# Review of an antibody Fv against an Ignavibacteriota nucleotidyltransferase domain

## The target and its site

The target is a nucleotidyltransferase domain-containing protein from Ignavibacteriota; the sequence may be one domain of it. Enzymes of this broad family typically transfer nucleotides onto other molecules.

Target sequence: MVTEKEKILKFLNNNKLKLSQDFGVDKIGLFGSYLNNSQNENSDVDILIEVRKEFKKYNYYYELKKFLETNIDKEVDIVYKDAINPLINMEIQKDIVYV

The binder is an antibody Fv, numbered sequentially along each chain. Binder residues are always marked VH or VL; residues without a mark belong to the target.

Starting design: VH: EVQLVESGGGLIQPGGSLRLSCAASGLTLRSYPMSWVRQAPGKGLEWVSVILNPYQTNYADSVKGRFTISRDNSKNTLYLQMNSLRAEDTAVYYCARNGGEKASWGQGTLVTVSS VL: DIQMTQSPSSLSASVGDRVTITCQASQDNNQDANWYQQKPGKAPKLLIYDNSKLKTGVPSRFSGSGSGTDFTFTISSLQPEDIATYYCQQPEIGSMTFGQGTRLEIK

Computed backbone of the complex, before any changes:
Amino acid sequence: MVTEKEKILKFLNNNKLKLSQDFGVDKIGLFGSYLNNSQNENSDVDILIEVRKEFKKYNYYYELKKFLETNIDKEVDIVYKDAINPLINMEIQKDIVYV
Amino acid sequence: EVQLVESGGGLIQPGGSLRLSCAASGLTLRSYPMSWVRQAPGKGLEWVSVILNPYQTNYADSVKGRFTISRDNSKNTLYLQMNSLRAEDTAVYYCARNGGEKASWGQGTLVTVSS
Amino acid sequence: DIQMTQSPSSLSASVGDRVTITCQASQDNNQDANWYQQKPGKAPKLLIYDNSKLKTGVPSRFSGSGSGTDFTFTISSLQPEDIATYYCQQPEIGSMTFGQGTRLEIK
């Protein structure tokens, strides 16, 4: 049986080229409840990204979020690794899978 | 049609606390980066705070440690908790959706910090 | 933190004049500039985003350009309704840095 985690990771992996070309994504990983299989129907999909400098703009944030939510059919939180509180990043890095 | 309506402003003494609210309609707040921007009487625009997601918030140096941005997705409402208020915090506070063509602003709520 | 410095601080011009406002970022952070108009007693209104893109409904007499640290906003033929204060702003993720504003008046 394919878990929600496996569906999300497969989608991200299959779309790495589009993510890089259209949204400047250099690295992308899944963390949080969907990684740990502890999600409920109200849980957000938590995704950490690193993007190229020219893509660190609010319009690209909105477009990427919309793309992911449309294709994953879940609410998505996009987290920028280089703009996150270092302590929060340390906690995220304990349980993250990069594709 | 997008509307952002700020409330919670008023007169408060220095050292006091106040919570501003921004109720949104026509958009889902959690889908967008949201900011508070303030403008002291007769002065320019000053960014105060932004929230991207539950993990990422940021603050202007002038308010860091005193102000907290948050949102309640079930109420589609953005908040600014303001503690240890000072006279220089006197301003109209605007709620704003970050984004180029999607940028949206409320009409503001006045906060006056005075003895 | 990036500072955005606008010039001039205030400006008087006649109807029909070409008006130019400049904005300089304190360092090049690979960001574009946005331009806002604010009329007395009103919230700011976005006119131009990403240096040169007009927001829907904004008259074509407004334009913008620039790159790196130097950004320019132009009104090609000033109209009476353009009396306002104008702000440049960089929309960097994690902040919204504004210039100090330029007050525009009609002679």

The structures and outcomes described here are computed, not measured: plausible predictions from a structural model that no experiment has confirmed.

The site combines an aromatic patch (Tyr58, Tyr61, Tyr62, Tyr80), a nonpolar area around Phe31 and Val79, and charged surroundings: Lys53, Lys56, Lys57 and Lys65 on one hand, Asp44, Asp46, Glu75 and Asp77 on the other. In the starting model, VH Arg30 paired with the acidic residues, VH Leu52 and VH Tyr55 covered the strand residues, and VL Ile93 lay across Lys56, Lys57, Tyr58 and Tyr80.

## The aromatic patch and its acidic edge

The first candidate carried VH Arg30Trp, VH Leu52Trp and VH Glu101Arg. It was a far poorer predicted binder than the starting design, which remained the running best. VH Arg30 had formed salt bridges with Asp44, Glu75 and Asp77; VH Trp30 only grazed Lys65 and Glu75. VH Trp52 covered Tyr58, Tyr61 and Tyr80, but the backbone hydrogen bond from position 52 to Tyr61 was gone. VH Arg101 found no stable partner. An uncharged tryptophan cannot replace arginine's salt bridges, which may have contributed, but the whole pose shifted and the three mutations cannot be separated.

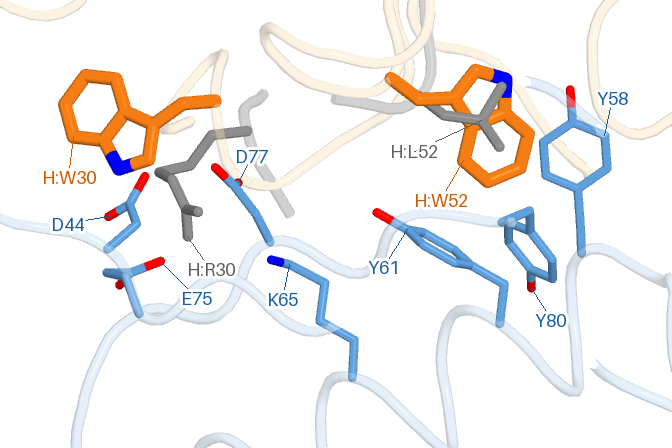
Close-up of VH Arg30Trp and VH Leu52Trp, with old side chains in gray, new ones in orange and target residues, including Asp44, Tyr61, Glu75 and Tyr80, in blue. Only one of the repeated predictions is pictured each time, with dashes for its possible hydrogen bonds; only those that persist from model to model count as bonds in the text.

The next candidate combined VL Asn29Leu, VL Ile93Gly and VL Ser95Ile. Its predicted binding was far weaker, and the running best stood. VL Ile93 had covered Lys56, Lys57, Tyr58 and Tyr80, whereas VL Gly93 made no lasting contact. VL Ser95 had given a backbone hydrogen bond to Tyr58, and VL Ile95 did not. Glycine has no side chain with which to fill the isoleucine's place, a likely part of the loss, though the set does not isolate it.

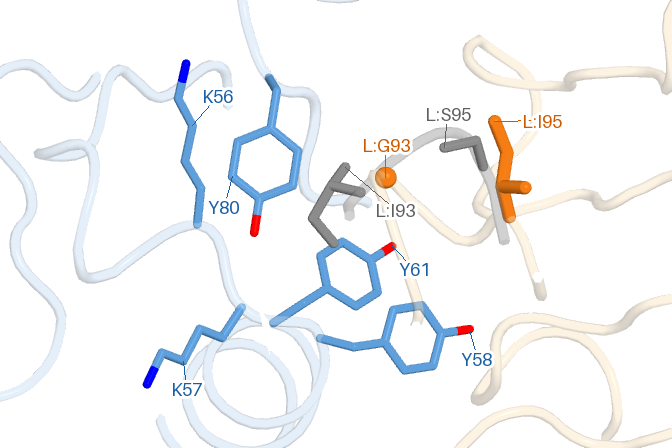
Close-up of VL Ile93Gly and VL Ser95Ile, with Lys56, Lys57, Tyr58, Tyr61 and Tyr80 drawn.

VL Ile93Arg was then tried alone. It was expected to reduce affinity greatly, so the running best was unchanged. The arginine kept none of the isoleucine's contacts with Lys56, Lys57, Tyr58 and Tyr80. VH Tyr55 also lost its contact with Ile88, and VH Gln56 its contact with Tyr80. A positive side chain beside two lysines is probably unfavorable, and here the mutation stood by itself.

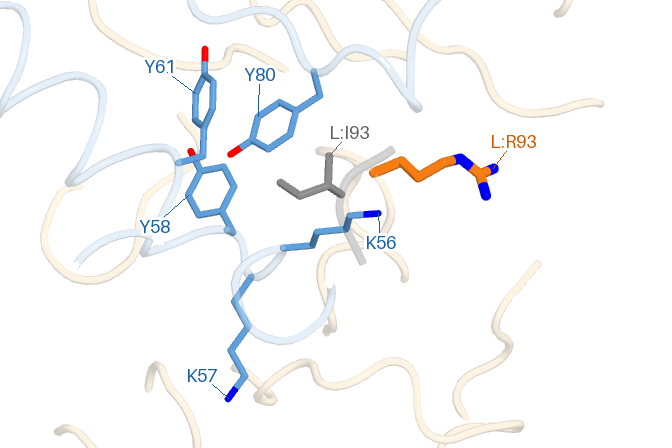
Close-up of VL Ile93Arg, with Lys56, Lys57, Tyr58, Tyr61 and Tyr80 drawn.

The candidate with VH Arg30Thr, VH Lys102Arg and VL Tyr49Phe was predicted to bind about as well as the running best, and none of its mutations was carried forward. VH Thr30 gave up the salt bridges with Asp44, Glu75 and Asp77, leaving only a light touch on Lys65. VH Arg102 gained contact with Tyr62, which VH Lys102 had not reached. VL Phe49 lost a slight contact with Asn59. The new contact at Tyr62 may have offset the lost charge pairs, but the combination cannot show this.

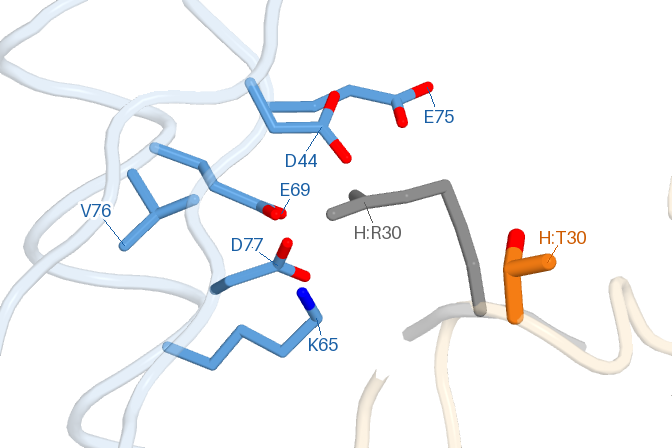
Close-up of VH Arg30Thr, with Asp44, Lys65, Glu69, Glu75, Val76 and Asp77 drawn.

VH Leu52Pro, a single mutation, gave far weaker predicted binding, and the running best was kept. VH Leu52 had made a backbone hydrogen bond to Tyr61 and lain against Tyr80; VH Pro52 merely touched Tyr61. Contacts from VH Tyr55 to Ile88, VH Gln56 to Tyr80 and VL Ile93 to Lys56 also disappeared, while VL Asn30 gained a hydrogen bond to the backbone of Lys53. Proline is smaller than leucine and restricts the backbone, so it probably suits this position poorly.

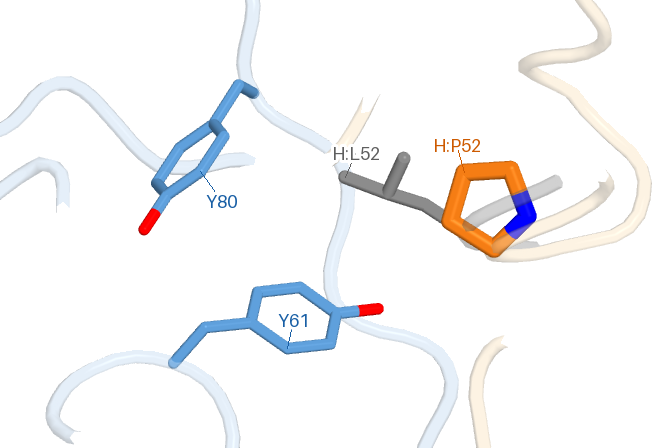
Close-up of VH Leu52Pro, with Tyr61 and Tyr80 drawn.

## Heavy-chain loops from Glu75 to Tyr62

The next candidate joined VH Ser31Arg, VH Asn98Pro and VH Lys102Arg. It was a better predicted binder and became the running best, carrying all three mutations forward. VH Arg31 formed a salt bridge with Glu75, where serine had only brushed Tyr62 and Lys65. VH Pro98 gave up the asparagine's hydrogen bond to Tyr58 but still rested on that ring, and its backbone bonded to Tyr62. VH Arg102 also covered Tyr62. The added contacts with Tyr62 are a reasonable explanation, but the gain belongs to the set.

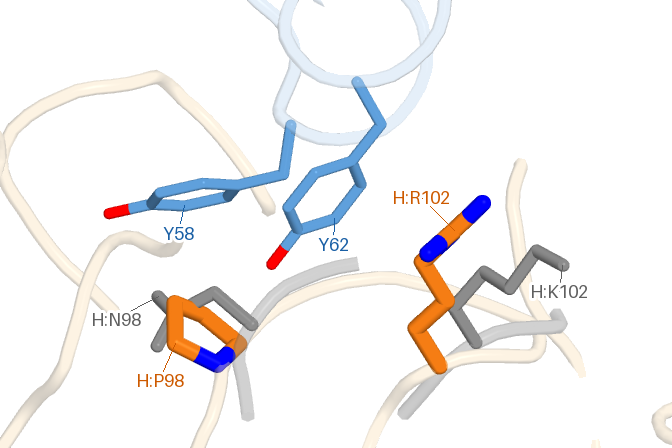
Close-up of VH Asn98Pro and VH Lys102Arg, with Tyr58 and Tyr62 drawn.

VH Asn53Arg, VH Gln56Thr and VL Glu92Asp came next, a much poorer predicted binder that left the running best in place. VH Asn53 had hydrogen-bonded to the backbone of Ile78; VH Arg53 instead formed salt bridges with Asp44, Glu75 and Asp77, with Lys65 close by. VH Thr56 kept contact only with Ala83, losing the glutamine's contacts with Val79 and Tyr80 and its hydrogen bonds to the backbones of Tyr80 and Ala83. VL Asp92 behaved much like VL Glu92. Threonine's shorter side chain may explain the lost contacts at position 56. The new salt bridges evidently did not rescue the combined prediction.

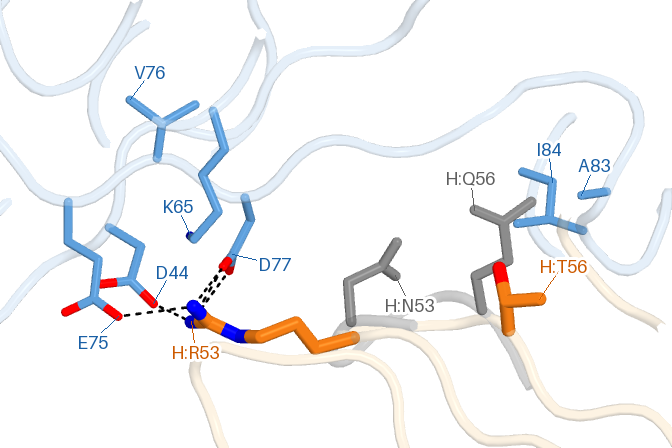
Close-up of VH Asn53Arg and VH Gln56Thr, with Asp44, Lys65, Glu75, Val76, Asp77, Ala83 and Ile84 drawn.

The candidate with VH Asn53Met, VH Tyr55Lys and VL Asp32Trp was also expected to bind far more weakly, so nothing was carried forward. VH Tyr55 had lain against Phe31, Asp46, Val79 and Ile88 and hydrogen-bonded to Asp46; VH Lys55 held none of these contacts. VH Met53 lost the bond to the backbone of Ile78, and VL Trp32 exchanged a salt bridge with Lys57 for simple packing. A charged lysine is probably a poor match for the nonpolar surface near Phe31, though its share of the loss is unknown.

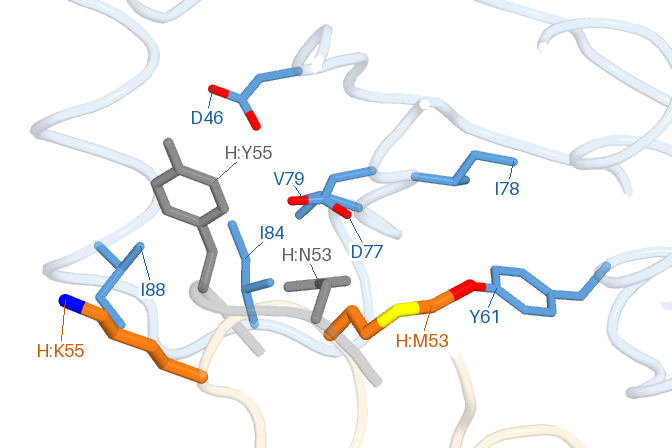
Close-up of VH Tyr55Lys and VH Asn53Met, with Asp46, Tyr61, Asp77, Ile78, Val79, Ile84 and Ile88 drawn.

With VH Leu52Ile, VH Arg102Lys and VL Gly94Arg together, predicted binding was again far weaker, and the running best held. VH Ile52 actually sat more firmly against Tyr61 than leucine had in that model. VH Lys102 loosened the contact with Tyr62. VL Arg94 lost glycine's backbone hydrogen bond to Tyr58 and reached Ala83, with its charge near Lys56. That repulsion is a plausible contributor, not an isolated cause.

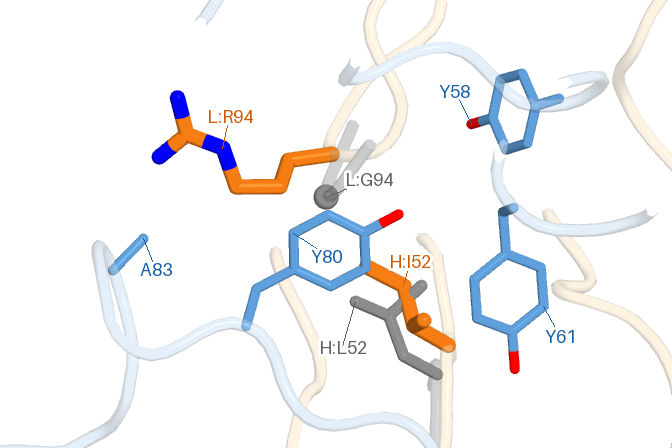
Close-up of VH Leu52Ile and VL Gly94Arg, with Tyr58, Tyr61, Tyr80 and Ala83 drawn.

## The Lys65 edge, the tyrosines and the strand

VH Arg31Asn, tested alone, left predicted affinity essentially unchanged, and VH Arg31 was retained. The salt bridge with Glu75 gave way to contact with Lys65. The uncharged asparagine's similar result suggests that the salt bridge contributed little to the prediction.

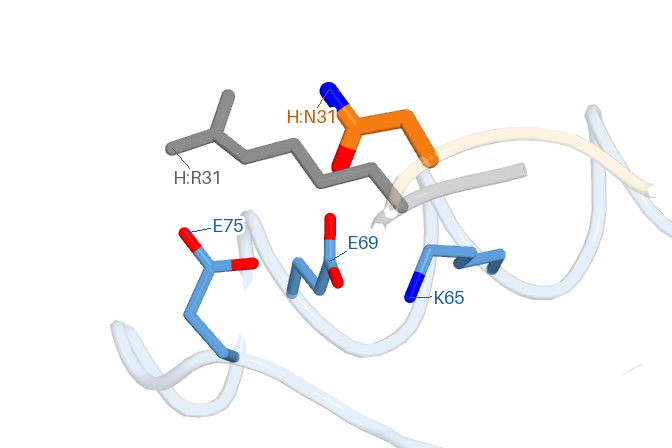
Close-up of VH Arg31Asn, with Lys65, Glu69 and Glu75 drawn.

VH Pro33Ala, also alone, was expected to enhance affinity, and it joined the running best. Alanine still touched Tyr58 and Tyr62 but not Tyr61. Around it, VH Leu52 gained contact with Tyr61 and Tyr80, and VH Arg102 formed a salt bridge with Glu63. Against that, VH Arg31 lost its salt bridge with Glu75, and VH Gly100 its backbone hydrogen bond to Asn59. The smaller side chain may have let neighboring residues settle better against the tyrosines.

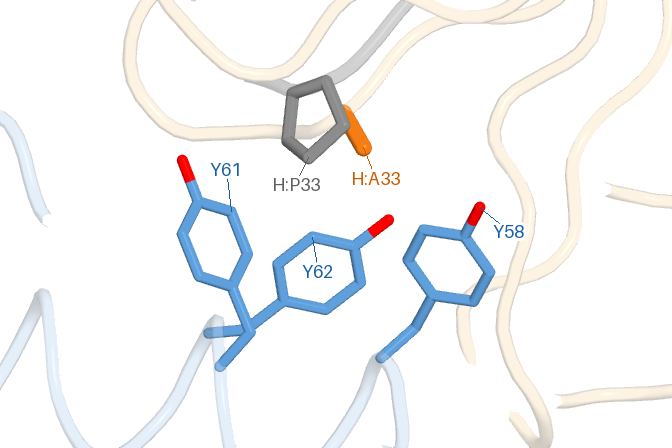
Close-up of VH Pro33Ala, with Tyr58, Tyr61 and Tyr62 drawn.

VL Asn30Gly alone made no meaningful difference to predicted binding, and the running best was left as it was. Both asparagine and glycine touched Lys53 and Glu54 only lightly, so little seemed to depend on this side chain.

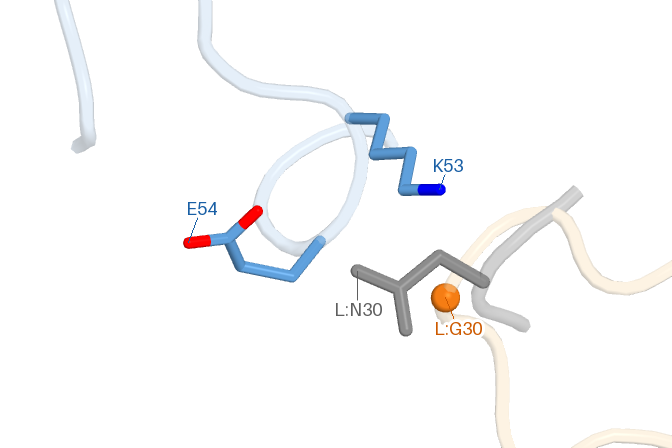
Close-up of VL Asn30Gly, with Lys53 and Glu54 drawn.

The set of VH Gln56Ile, VH Pro98Asp and VL Glu92Asp was predicted to be on a par with the running best, which did not change. VH Ile56 kept contact with Val79 but lost Tyr80, Ile84 and the hydrogen bond to the backbone of Tyr80. VH Asp98 preserved proline's contacts with Tyr58 and Tyr62. VL Asp92 gained a salt bridge with Lys56 and a backbone hydrogen bond to Tyr58. Favorable charge pairing at Lys56 may have balanced the losses at position 56, but this remains unresolved.

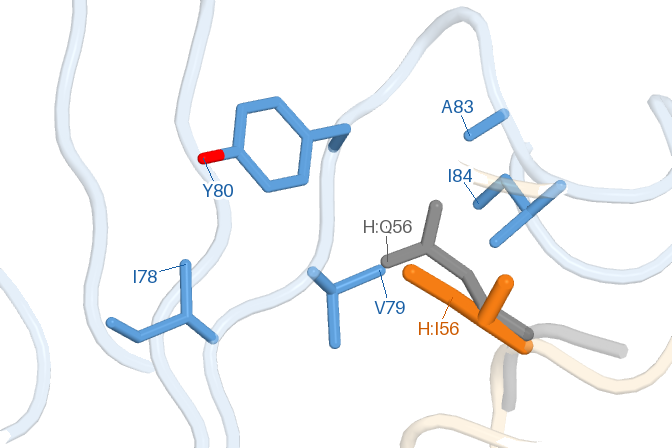
Close-up of VH Gln56Ile, with Ile78, Val79, Tyr80, Ala83 and Ile84 drawn.

## The Phe31 surface, CDR-L1 and CDR-H3

The candidate with VH Tyr55Leu, VL Asn30Gly and VL Pro91Glu showed a predicted gain in affinity and became the running best, with all three mutations carried forward. VH Leu55 kept contact with Phe31 and Val79 while giving up Asp46, including tyrosine's hydrogen bond to it. VL Glu91 settled against Tyr58, and VL Gly30 stayed in light contact. VH Gln56 and VH Asn58 both gained hydrogen bonds to the backbone of Ala83. Leucine's nonpolar side chain plausibly suits Phe31 and Val79, but the gain cannot be divided between VH Leu55 and VL Glu91.

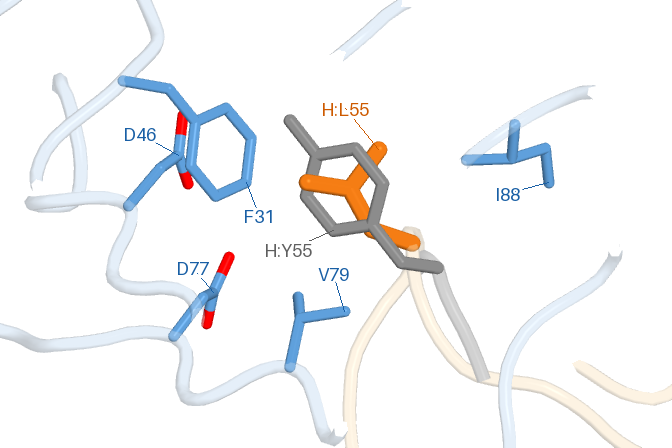
Close-up of VH Tyr55Leu, with Phe31, Asp46, Asp77, Val79 and Ile88 drawn.

VL Asn29Val brought no clear change in predicted binding, and VL Asn29 stayed. The asparagine's slight contact with Lys53 vanished. Elsewhere, VL Glu92 gained salt bridges with Lys53 and Lys56, while VL Asp28 and VL Gln31 lost hydrogen bonds to Lys53. These opposing changes may have roughly cancelled.

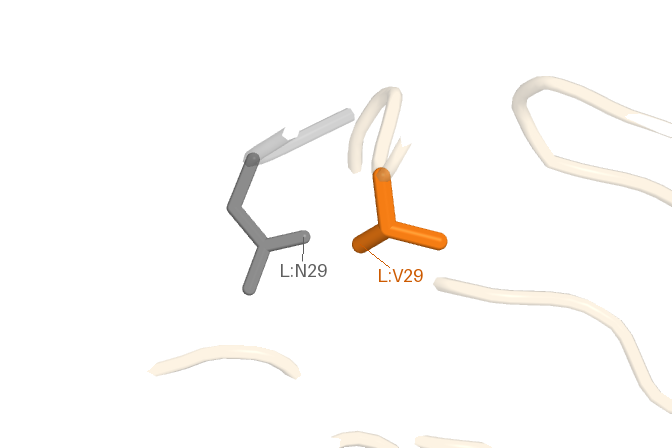
Close-up of VL Asn29Val, with no target residue close enough to be drawn.

VH Arg102Met was likewise predicted to bind about equally well, and VH Arg102 was kept. Methionine lost the hydrogen bond to Asn59 and the salt bridge with Glu63, but it covered Tyr58 as well as Tyr62. Its nonpolar contact with the tyrosines may have compensated for the missing charge.

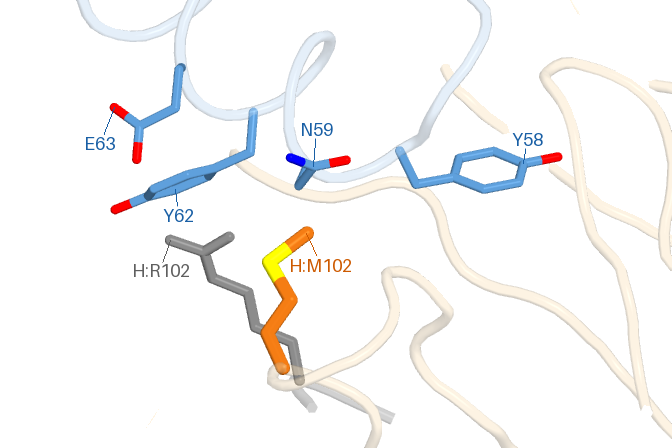
Close-up of VH Arg102Met, with Tyr58, Asn59, Tyr62 and Glu63 drawn.

The overall best was therefore the candidate that introduced VH Tyr55Leu, VL Asn30Gly and VL Pro91Glu. It also carried VH Ser31Arg, VH Pro33Ala, VH Asn98Pro and VH Lys102Arg, and was a far better predicted binder than the starting design.

Final design: VH: EVQLVESGGGLIQPGGSLRLSCAASGLTLRRYAMSWVRQAPGKGLEWVSVILNPLQTNYADSVKGRFTISRDNSKNTLYLQMNSLRAEDTAVYYCARPGGERASWGQGTLVTVSS VL: DIQMTQSPSSLSASVGDRVTITCQASQDNGQDANWYQQKPGKAPKLLIYDNSKLKTGVPSRFSGSGSGTDFTFTISSLQPEDIATYYCQQEEIGSMTFGQGTRLEIK

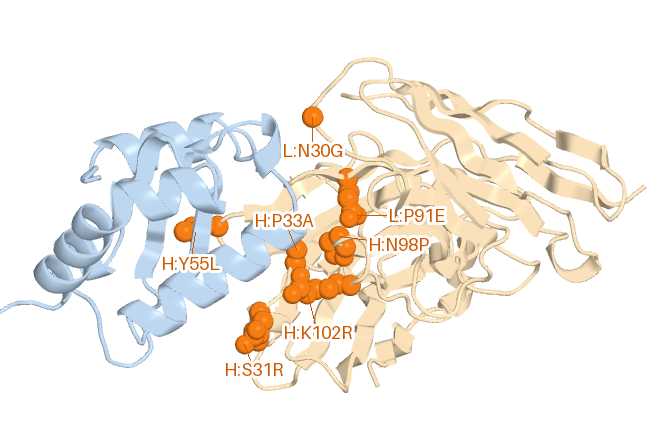
The whole final complex, with the target in pale blue, the binder in pale orange and side chains that differ from the start as orange spheres.

## What this target wants from a binder

The predictions most clearly favor a nonpolar side chain at VL 93, where isoleucine spans Lys56, Lys57 and the tyrosines. Arginine alone was strongly unfavorable, and glycine appeared in a set that fared equally badly. At VH 52 they favor leucine over proline; tryptophan and isoleucine were tried only within much weaker combinations. At VH 33, small alanine is favored over proline beside Tyr58 and Tyr62.

Other preferences are more tentative. VH 55 appears to suit a nonpolar leucine facing Phe31 and Val79, while lysine featured in a much weaker set. Keeping VH Asn53 is prudent, since both sets that replaced it were predicted to lose heavily. VH Gln56 makes useful backbone contacts, yet isoleucine was tolerated in one combination. VL Gly94 is also worth keeping, because arginine there would sit near Lys56.

CDR-H3 should cover Tyr58 and Tyr62. Proline at VH 98 does so, and aspartate kept the same contacts; at VH 102, arginine and methionine were predicted to perform alike. VH 31, VL 29 and VL 30 look more permissive. Overall, the predictions favor building on the tyrosine patch, avoiding added positive charge near Lys56 and Lys57, and not counting on a new salt bridge at the acidic edge to make up for contacts lost elsewhere.